# Substitutions in an antibody Fv directed at a YdhG-like protein

The target is a bacterial YdhG-like domain-containing protein: MERAVREYLADLPSPQKEICRKVRKIILDALPGTAEEFKLGVPWYDGRFYIVGLKDHVNVGFCIDGLTRKELAEFEGKGRLMRHIKIHALREIDHDKLVKLVQ

The starting Fv, with each chain numbered sequentially: VH: QVQLQQSGAELVRPGTSVKISCKASGYTFTGYYIGWVKQRPGHGLEWIGDISMNNGKTNYNEKFKGKATLTADTSSSTAYMQLSSLTSEDSAVYFCATVQFGLGYWGQGTTLTVSS VL: DIQMTQSSSSFSVSLGDRTTITCKASEDIDDDYAWFQQKPGNAPRLLISGNVGRQTGVPSRFSGSGSGKDYTLSITSLQTEDVATYYCQQYLNTPITFGGGTKLEIK

Folding the sequences together gives this model.
């Protein structure tokens, strides 16, 4: 784990801290050998996925280049290059959906 | 850490073309874009367009189509902007920047002066 | 195209005071906004993005807020190094557009 990522996660308030750590584990388990980097103020995975703790939720962000309109329906936001899903509590984490989306 | 290094200042005559480079280092994203911005005194910041450093896909501000041509050498992490048919209206500082959401990390800028 | 309007072109503010800079979008931009700081002779510096928040190395006295069409950059306890021009940006749709900038000065 990169030092900057470790420090970022440690400084998050609860429940964002616990949510981000669980999401991170799911991503790393699903994509063995994934590059983890701290850029633009958040952790990134293969330069395609990020996690961020916000005021009252966590966003898991996704690069949407090359996705169909049907695939885009799985995401929130209206961004050109990046979309996300919102997670407000640990129980909202859908392991199988996350694994599917990172593929 | 992340650095965008732009080519040096240019002084050119009207009607010519110029090519400005932007080399990214320490930025190991797969599928990031490099965007280009024009800044003139009193005119603020104008987004020209961006280019994928993965596959070369371009997006242009309609205002700059025909003026700017964006290219990339993905193996060297270098983006290029060619400006053609130069006029005094093209005199400005031009910045490159990373794009993931909006603009992120910025190059130092390249001053272009078009003088008769 | 989405227009971004910063109503004030410049402010003079006392050292240590709080100030706010506002930016209005011509349509709802779904929190796809950013704030940049630019000092003379330098490139703009990203301070805050709506999707990822305050950037590393940006002092906690800077904060962004707003929704829909109306966005605000707040600077508390103003310091001398905060003298700069501040730009907002929307990145919801192309063309990416910026506000006209607000120059912040110390009284």
């Amino acid at each position: 784990m990169e030092r900057a990522v470790r420090e970022y996660l440690a400084d998050l308030p609860s429940p964002q801290k616990e949510i981000c750590r669980k999401v991170r584990k799911i991503i790393l388990d699903a994509l063995p050998g994934t590059a983890e980097e701290f850029k633009l103020g958040v952790p990134w995975y293969d330069g395609r996925f990020y996690i961020v703790g916000l005021k009252d939720h966590v966003n898991v962000g996704f690069c949407i280049d090359g996705l169909t309109r049907k695939e885009l329906a799985e995401f929130e936001g209206k961004g050109r290059l990046m979309r996300h899903i919102k997670i407000h509590a640990l129980r909202e984490i859908d392991h199988d959906k996350l694994v599917k989306l990172v593929q | 850490q992340v650095q965008l290094q732009q080519s040096g200042a240019e002084l050119v005559r009207p009607g010519t073309s110029v090519k400005i480079s932007c080399k990214a280092s320490g930025y190991t994203f797969t599928g990031y874009y490099i965007g280009w911005v024009k800044q003139r005194p009193g005119h603020g910041l104008e987004w020209i367009g961006d280019i994928s450093m993965n596959n070369g896909k371009t997006n242009y501000n309609e205002k700059f189509k025909g003026k700017a041509t964006l290219t990339a050498d993905t193996s060297s992490s270098t983006a290029y902007m060619q400006l053609s048919s130069l006029t005094s209206e093209d005199s400005a500082v031009y910045f490159c920047a990373t794009v993931q959401f909006g603009l992120g990390y910025w190059g130092q800028g390249t001053t272009l002066t078009v003088s008769s | 195209d989405i227009q971004m309007t910063q109503s004030s072109s410049s402010f003079s503010v006392s050292l240590g005071d709080r100030t706010t800079i506002t930016c209005k979008a011509s349509e709802d931009i779904d929190d796809d906004y950013a704030w940049f700081q630019q000092k003379p002779g330098n490139a703009p510096r990203l301070l805050i993005s709506g999707n990822v928040g305050r950037q590393t190395g940006v002092p906690s006295r800077f904060s962004g807020s707003g929704s829909g069409k109306d966005y605000t950059l707040s600077i508390t306890s103003l310091q001398t190094e905060d003298v700069a021009t501040y730009y907002c940006q929307q990145y919801l749709n192309t063309p990416i557009t910026f506000g006209g900038g607000t120059k912040l000065e110390i009284k």

All structures, and all verdicts on whether a substitution strengthens, weakens or maintains binding, come from computation rather than measurement.

## Light L92Q

Light L92Q scores about level with the starting sequence, which remains the parent. Leucine and glutamine both pack against target K78 from CDR-L3, suggesting that this contact tolerates a polar side chain.

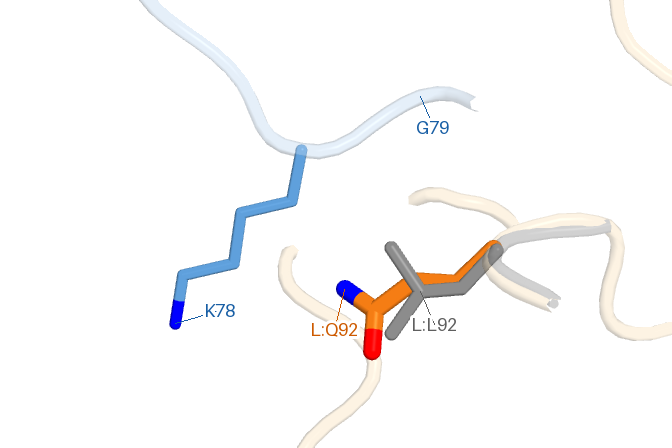
Light L92Q near target K78 and G79, with the old side chain in gray, the new one in orange and target residues in blue. Throughout, dashed lines are the polar contacts of just the one model drawn; the discussion ignores those that don't recur across predictions.

## Heavy Y105R and light T56L

Combining heavy Y105R with light T56L gives a far poorer predicted binder. In the parent, heavy Y105 in CDR-H3 packs against target L40 and hydrogen-bonds to its backbone, while light T56 in CDR-L2 only grazes target F38 and G41. The mutant cannot be placed reliably on the target, and this pairing alone does not show which substitution is responsible.

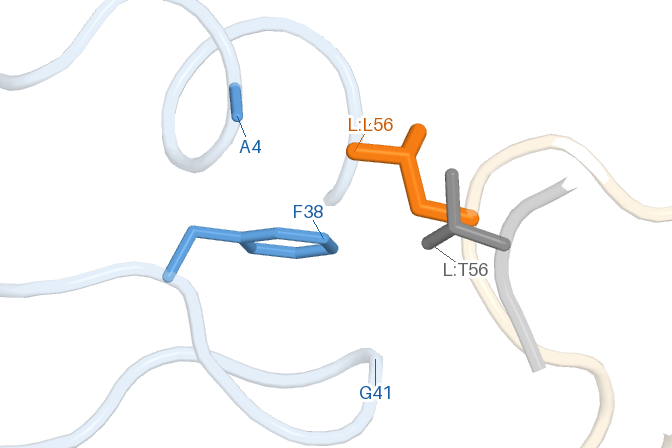
Light T56L with target A4, F38 and G41.

## Heavy Y105R

With heavy Y105R alone, predicted affinity falls steeply, and the binding mode is again uncertain. This substitution is therefore enough to account for the preceding loss. A flexible, charged arginine probably cannot replace a ring that both covers target L40 and positions a hydrogen bond to its backbone.

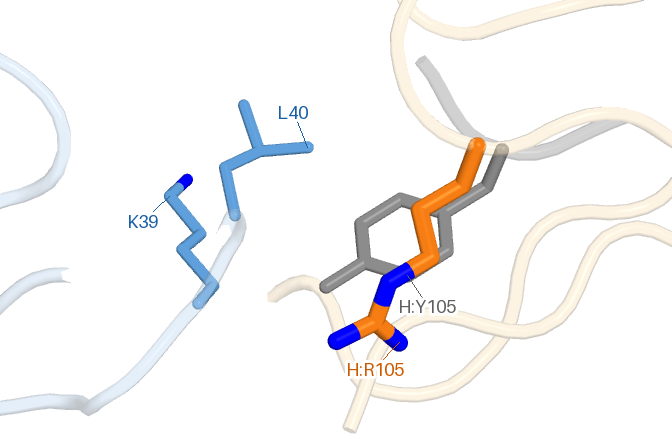
Heavy Y105R beside target K39 and L40.

## Heavy F101Y

Heavy F101Y scores far below the parent sequence. The CDR-H3 phenylalanine lies against target W44, Y50 and M82, whereas the tyrosine mutant yields no dependable complex. This largely hydrophobic site may have little room for an added hydroxyl.

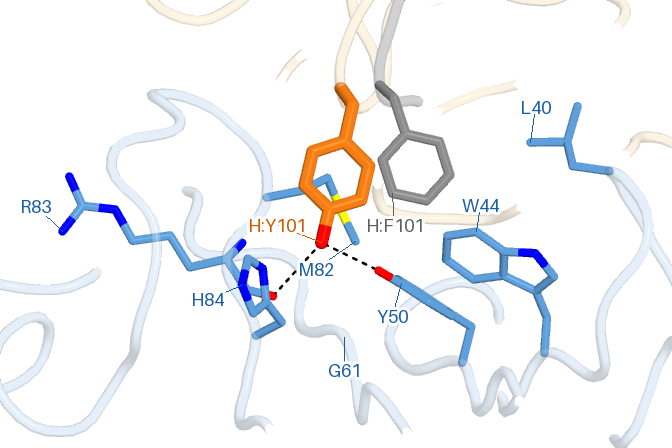
Heavy F101Y among target L40, W44, Y50, G61, M82, R83 and H84.

## Light V52L

Predicted affinity rises with light V52L, and this mutant becomes the parent sequence. The CDR-L2 valine packs against target V42 and Y50; leucine retains both and also reaches target L40, plausibly filling the hydrophobic surface more completely.

The heavy chain adjusts too. Its T28 and F29 now meet target E37 and L40, respectively, and its T30 forms a main-chain hydrogen bond with target G47. Meanwhile, heavy Y27, V99 and Q100 lose their respective packing against target K39, L81 and L40.

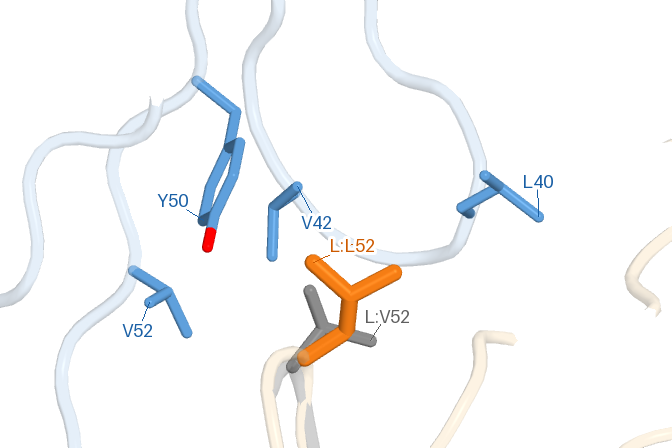
Light V52L with target L40, V42, Y50 and V52.

## Heavy F101V and light L92Q

The mutant carrying heavy F101V and light L92Q is a better predicted binder, and both substitutions are carried forward. Heavy V101 keeps target W44 and M82 but gives up Y50, while light Q92 still rests against target K78. Heavy Q100 and light Q55 gain hydrogen bonds to the backbone of target G47 and G41, respectively, and light T56 loses contact with target F38.

Since light L92Q was neutral earlier, the valine is the likelier source of the gain, although it is not tested alone. A smaller side chain may let CDR-H3 settle more closely, which would also fit the poor result with tyrosine.

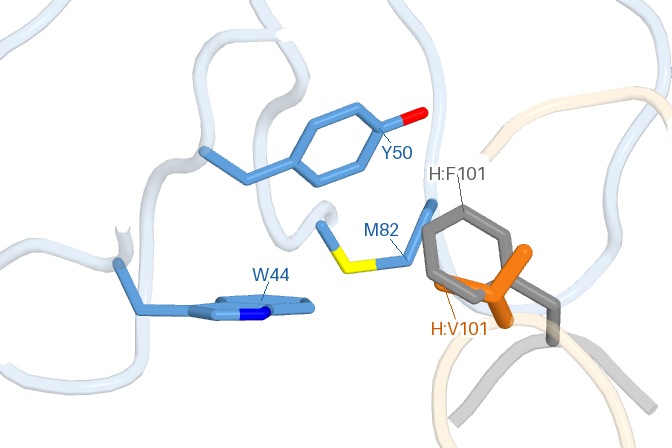
Heavy F101V against target W44, Y50 and M82.

## Light N51D

Light N51D lowers predicted affinity sharply. The CDR-L2 asparagine lightly touches target Y50, V52, L54, N59 and H84. Aspartate keeps only the faint contacts with Y50, V52 and H84, and heavy V101 loses its packing against target W44. Because the two side chains have nearly the same shape, the likely cost is placing a charge beside a partly hydrophobic surface.

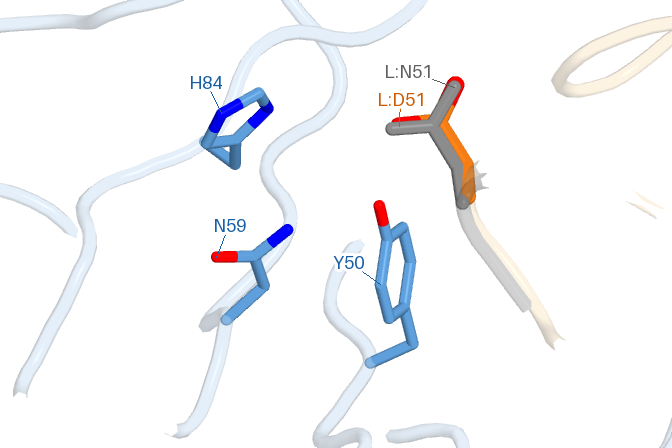
Light N51D near target Y50, N59 and H84.

## Heavy Y33I

Heavy Y33I scores below the parent sequence. Both side chains pack against target L81, but the surrounding CDR-H1 contacts shift. Heavy F29 exchanges target K39 and W44 for D46, heavy T30 leaves target R48, and the backbone of heavy T28 gains a hydrogen bond to target E37. The tyrosine may help position the loop in a way that isoleucine cannot.

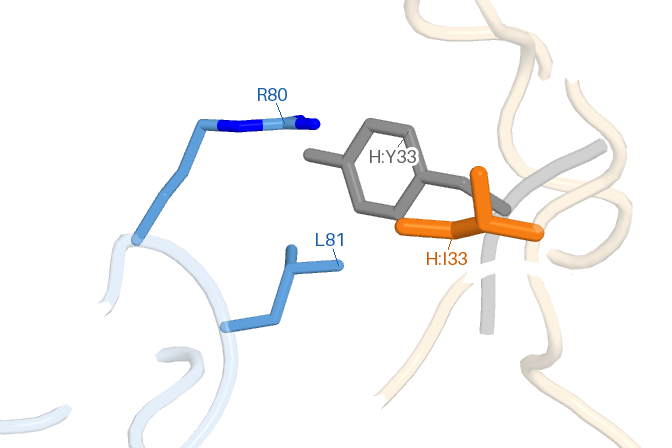
Heavy Y33I beside target R80 and L81.

## Heavy D50Y and V99M

Together, heavy D50Y and V99M make a much poorer predicted binder. In CDR-H2, tyrosine replaces a salt bridge to target R80 with glancing contacts to R80 and L81. In CDR-H3, methionine packs against target L81, which valine only brushed. Other gains, including a hydrogen bond from heavy Y33 to target D65, do not compensate, and the light Q55 bond to target G41 disappears. The missing salt bridge is a plausible cause, but the two substitutions are not separated.

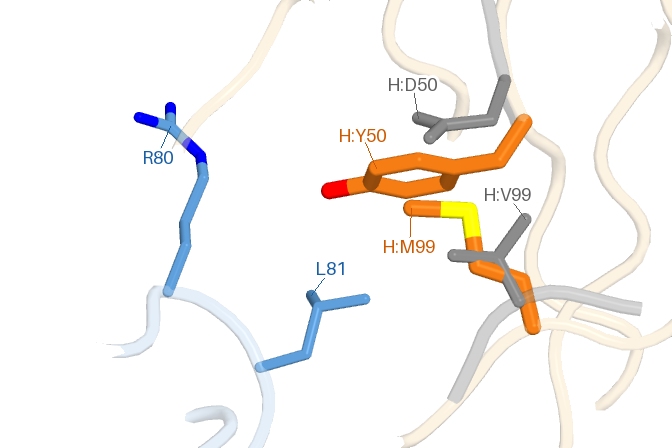
Heavy V99M and D50Y with target R80 and L81.

## Heavy Y32D

Heavy Y32D scores above the parent sequence and replaces it. The CDR-H1 tyrosine has no persistent target contact, whereas aspartate sits just within reach of target K39 and may attract its positive charge.

That faint contact is probably only part of the explanation. Heavy Y105 now packs against target K39 as heavy V2 and F29 withdraw from it, and F29 also leaves target W44. New hydrogen bonds join the heavy T28 backbone to target E37 and the light Q92 backbone to that of target R80.

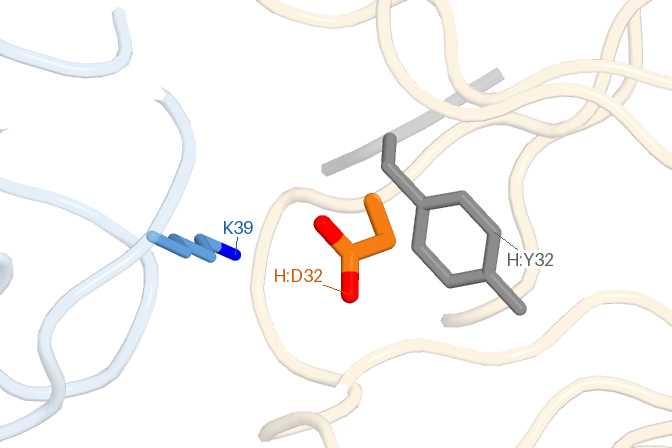
Heavy Y32D near target K39.

## Heavy T28E and D32N

Predicted affinity falls when heavy T28E is paired with heavy D32N. In CDR-H1, T28 hydrogen-bonds to target E37 through both backbone and side chain and packs against target G47; glutamate merely skims E37. Asparagine loses the aspartate's light contact with target K39. Repulsion between the glutamates and a lost attraction to the lysine could each contribute, despite added packing of heavy V99 and V101 against target L81 and M82.

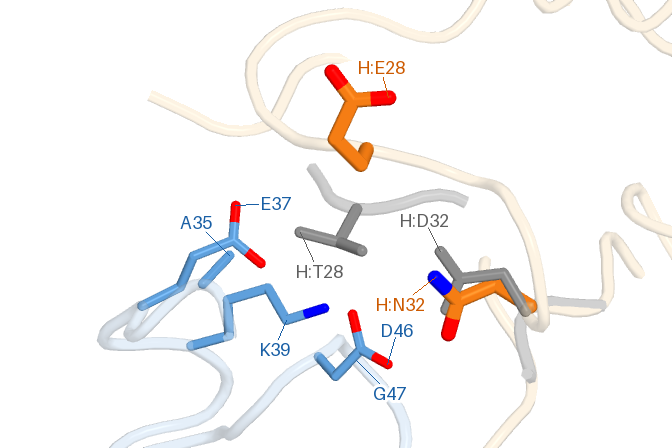
Heavy T28E and D32N with target A35, E37, K39, D46 and G47.

## Heavy T30D and light N51F

The pairing of heavy T30D and light N51F scores well below the parent sequence, a large loss. Heavy T30 packs against target R48, whereas aspartate only grazes target D46 and G47, bringing like charges together. Light F51 trades the asparagine's diffuse contacts for packing against target H84, and the backbone bond between light Q92 and target R80 is lost. Either the charge or the bulky ring could be responsible.

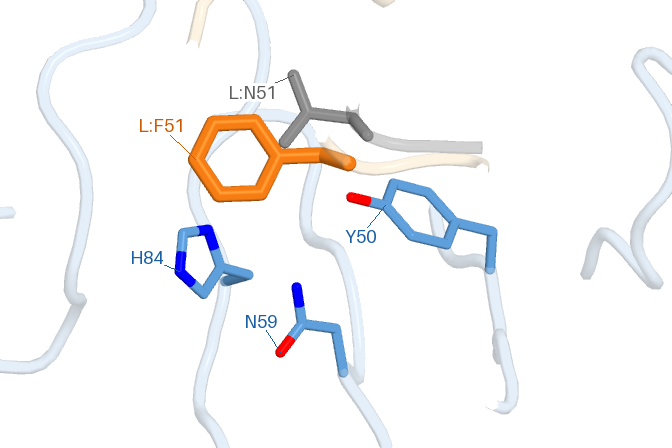
Light N51F near target Y50, N59 and H84.

## Heavy Y27I and Y105I

With heavy Y27I and Y105I, predicted affinity drops a long way. Position 27 in CDR-H1 loses only a marginal contact with target E37. At position 105, isoleucine scarcely reaches target L40, forfeiting the tyrosine's packing against K39 and L40 and its hydrogen bond. The backbone bonds of heavy T28 and light Q92 also disappear. Position 105 seems the likelier cause, though it is not isolated here.

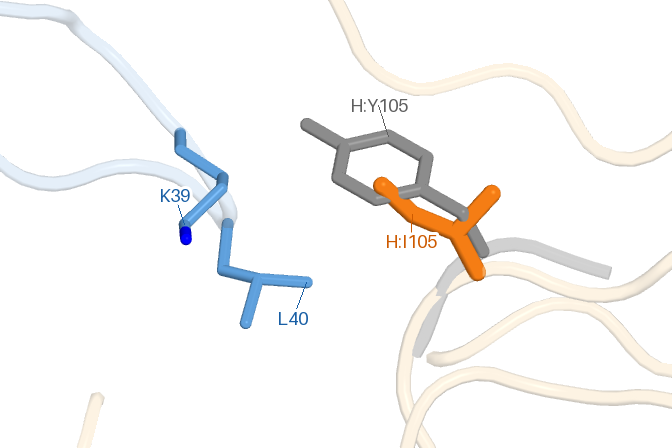
Heavy Y105I beside target K39 and L40.

## Heavy G104W

Heavy G104W is a far poorer predicted binder. The CDR-H3 glycine lies at the edge of target L40, and with tryptophan no trustworthy arrangement of the complex emerges. The indole may not fit, or the loop may need a backbone conformation that favors glycine.

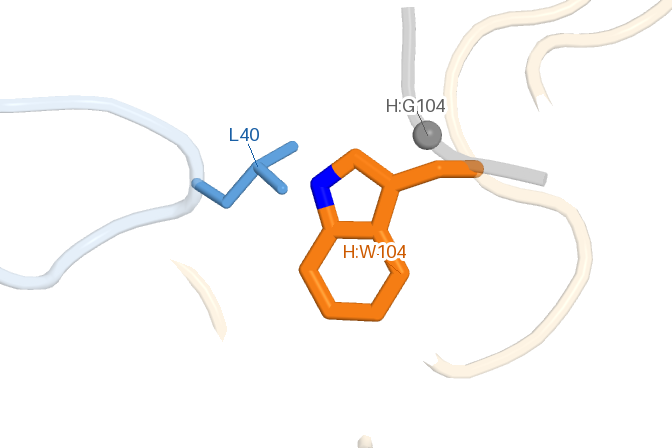
Heavy G104W near target L40.

## Heavy G26K and Y105K

The mutant with heavy G26K and Y105K scores far below the parent sequence. Neither lysine holds a lasting target contact. The CDR-H1 glycine's slight contact with target E37 goes, as do the tyrosine's interactions with target K39 and L40 and the heavy T28 hydrogen bonds to E37. The result echoes heavy Y105R and suggests that positive charge is unsuitable near target K39, although G26K may also contribute.

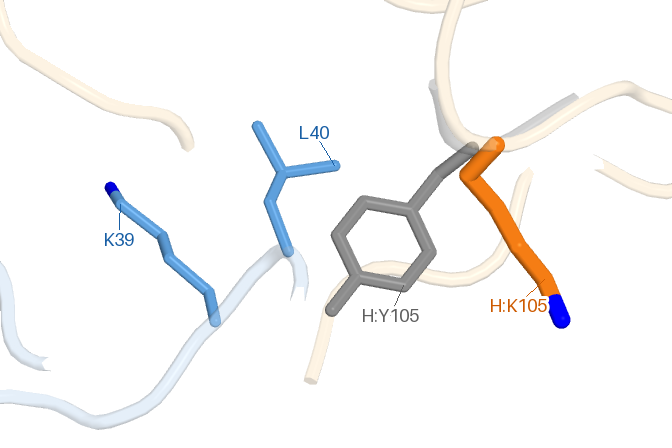
Heavy Y105K beside target K39 and L40.

## Light Q55Y

Predicted affinity declines with light Q55Y. The CDR-L2 glutamine packs against target L40 and hydrogen-bonds to its backbone, while tyrosine preserves only the packing. The amide's bond thus appears more valuable than a larger aromatic surface.

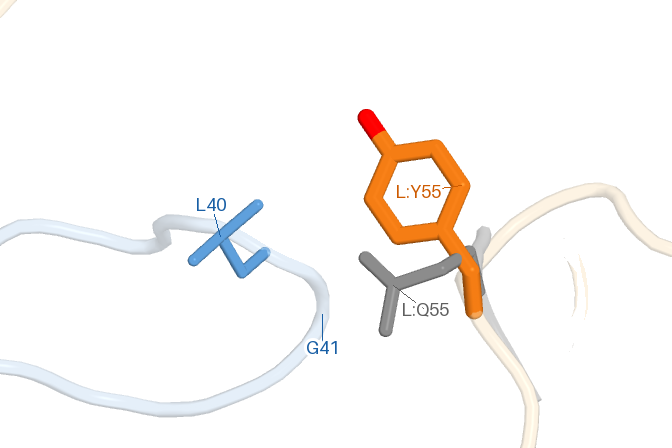
Light Q55Y with target L40 and G41.

## Light I96Y

Light I96Y leaves predicted affinity essentially unchanged and is not retained. The CDR-L3 isoleucine is barely in range of target R80, whereas tyrosine hydrogen-bonds to it. However, light Q92 loses its backbone bond to the same residue, so the changes may cancel.

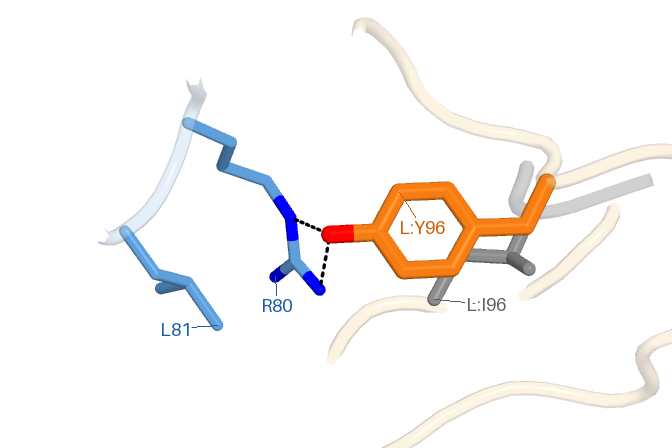
Light I96Y beside target R80 and L81.

## Light N51L and L52M

Light N51L with L52M gives a poorer predicted binder. Leucine at position 51 makes the same faint contacts as asparagine. Methionine at position 52 keeps target Y50 and adds V42 and W44, but releases L40, and the light Q92 bond to target R80 is lost. Contact with L40 may matter most, as light V52L suggested, but neither substitution can be blamed individually.

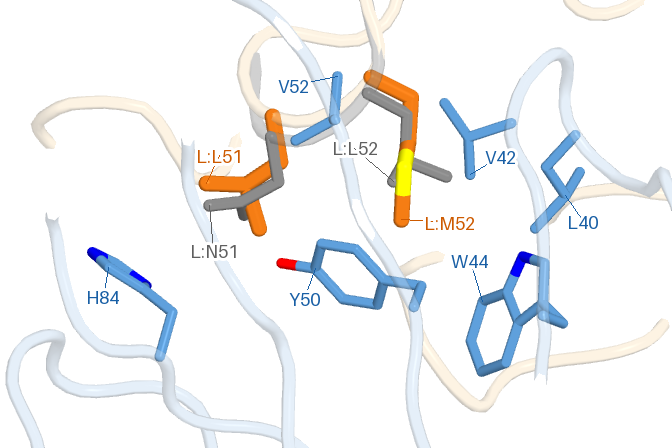
Light L52M and N51L with target L40, V42, W44, Y50, V52 and H84.

## The final sequence and the target's preferences

The best design carries heavy Y32D and F101V with light V52L and L92Q. It scores far above the starting Fv, and its interface is predicted with confidence.

Final sequence: VH: QVQLQQSGAELVRPGTSVKISCKASGYTFTGDYIGWVKQRPGHGLEWIGDISMNNGKTNYNEKFKGKATLTADTSSSTAYMQLSSLTSEDSAVYFCATVQVGLGYWGQGTTLTVSS VL: DIQMTQSSSSFSVSLGDRTTITCKASEDIDDDYAWFQQKPGNAPRLLISGNLGRQTGVPSRFSGSGSGKDYTLSITSLQTEDVATYYCQQYQNTPITFGGGTKLEIK

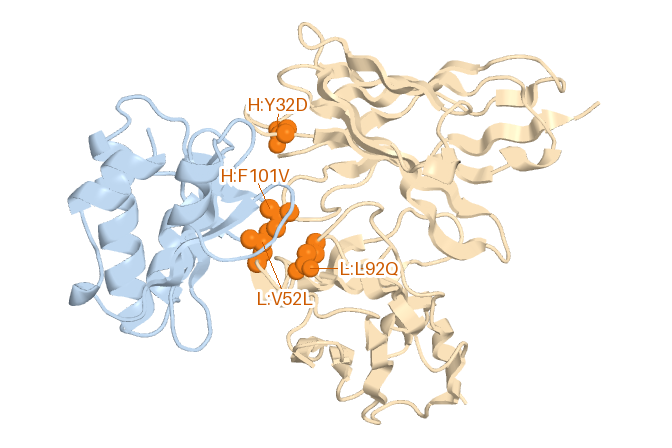
The final complex, with the target in pale blue, the binder in pale orange and side chains that differ from the start as orange spheres.

The predictions favor a binder that surrounds target L40, with leucine at light 52 for packing, and tyrosine at heavy 105 and glutamine at light 55 for both packing and hydrogen bonds to its backbone. Against target W44, they favor a compact hydrophobic residue at heavy 101, next to heavy Q100, which packs against target W44 and M82 and bonds to the G47 backbone.

Around this center, the favored design pairs heavy D50 with target R80, places heavy D32 near target K39, and uses heavy Y33 to cover target L81 and bond to D65. Threonines at heavy 28 and 30 meet target E37 and R48, while light Q92 and T94 lie against target K78 and R80. Light 92 and 96 tolerate some variation.

The predictions disfavor replacing heavy Y105, putting tyrosine at heavy 101 or light 55, adding bulk at heavy 104, and placing a negative charge at light 51. Less certainly, since the evidence comes from paired substitutions, they argue against removing the salt bridge to target R80 or bringing acidic side chains close to target E37 and D46.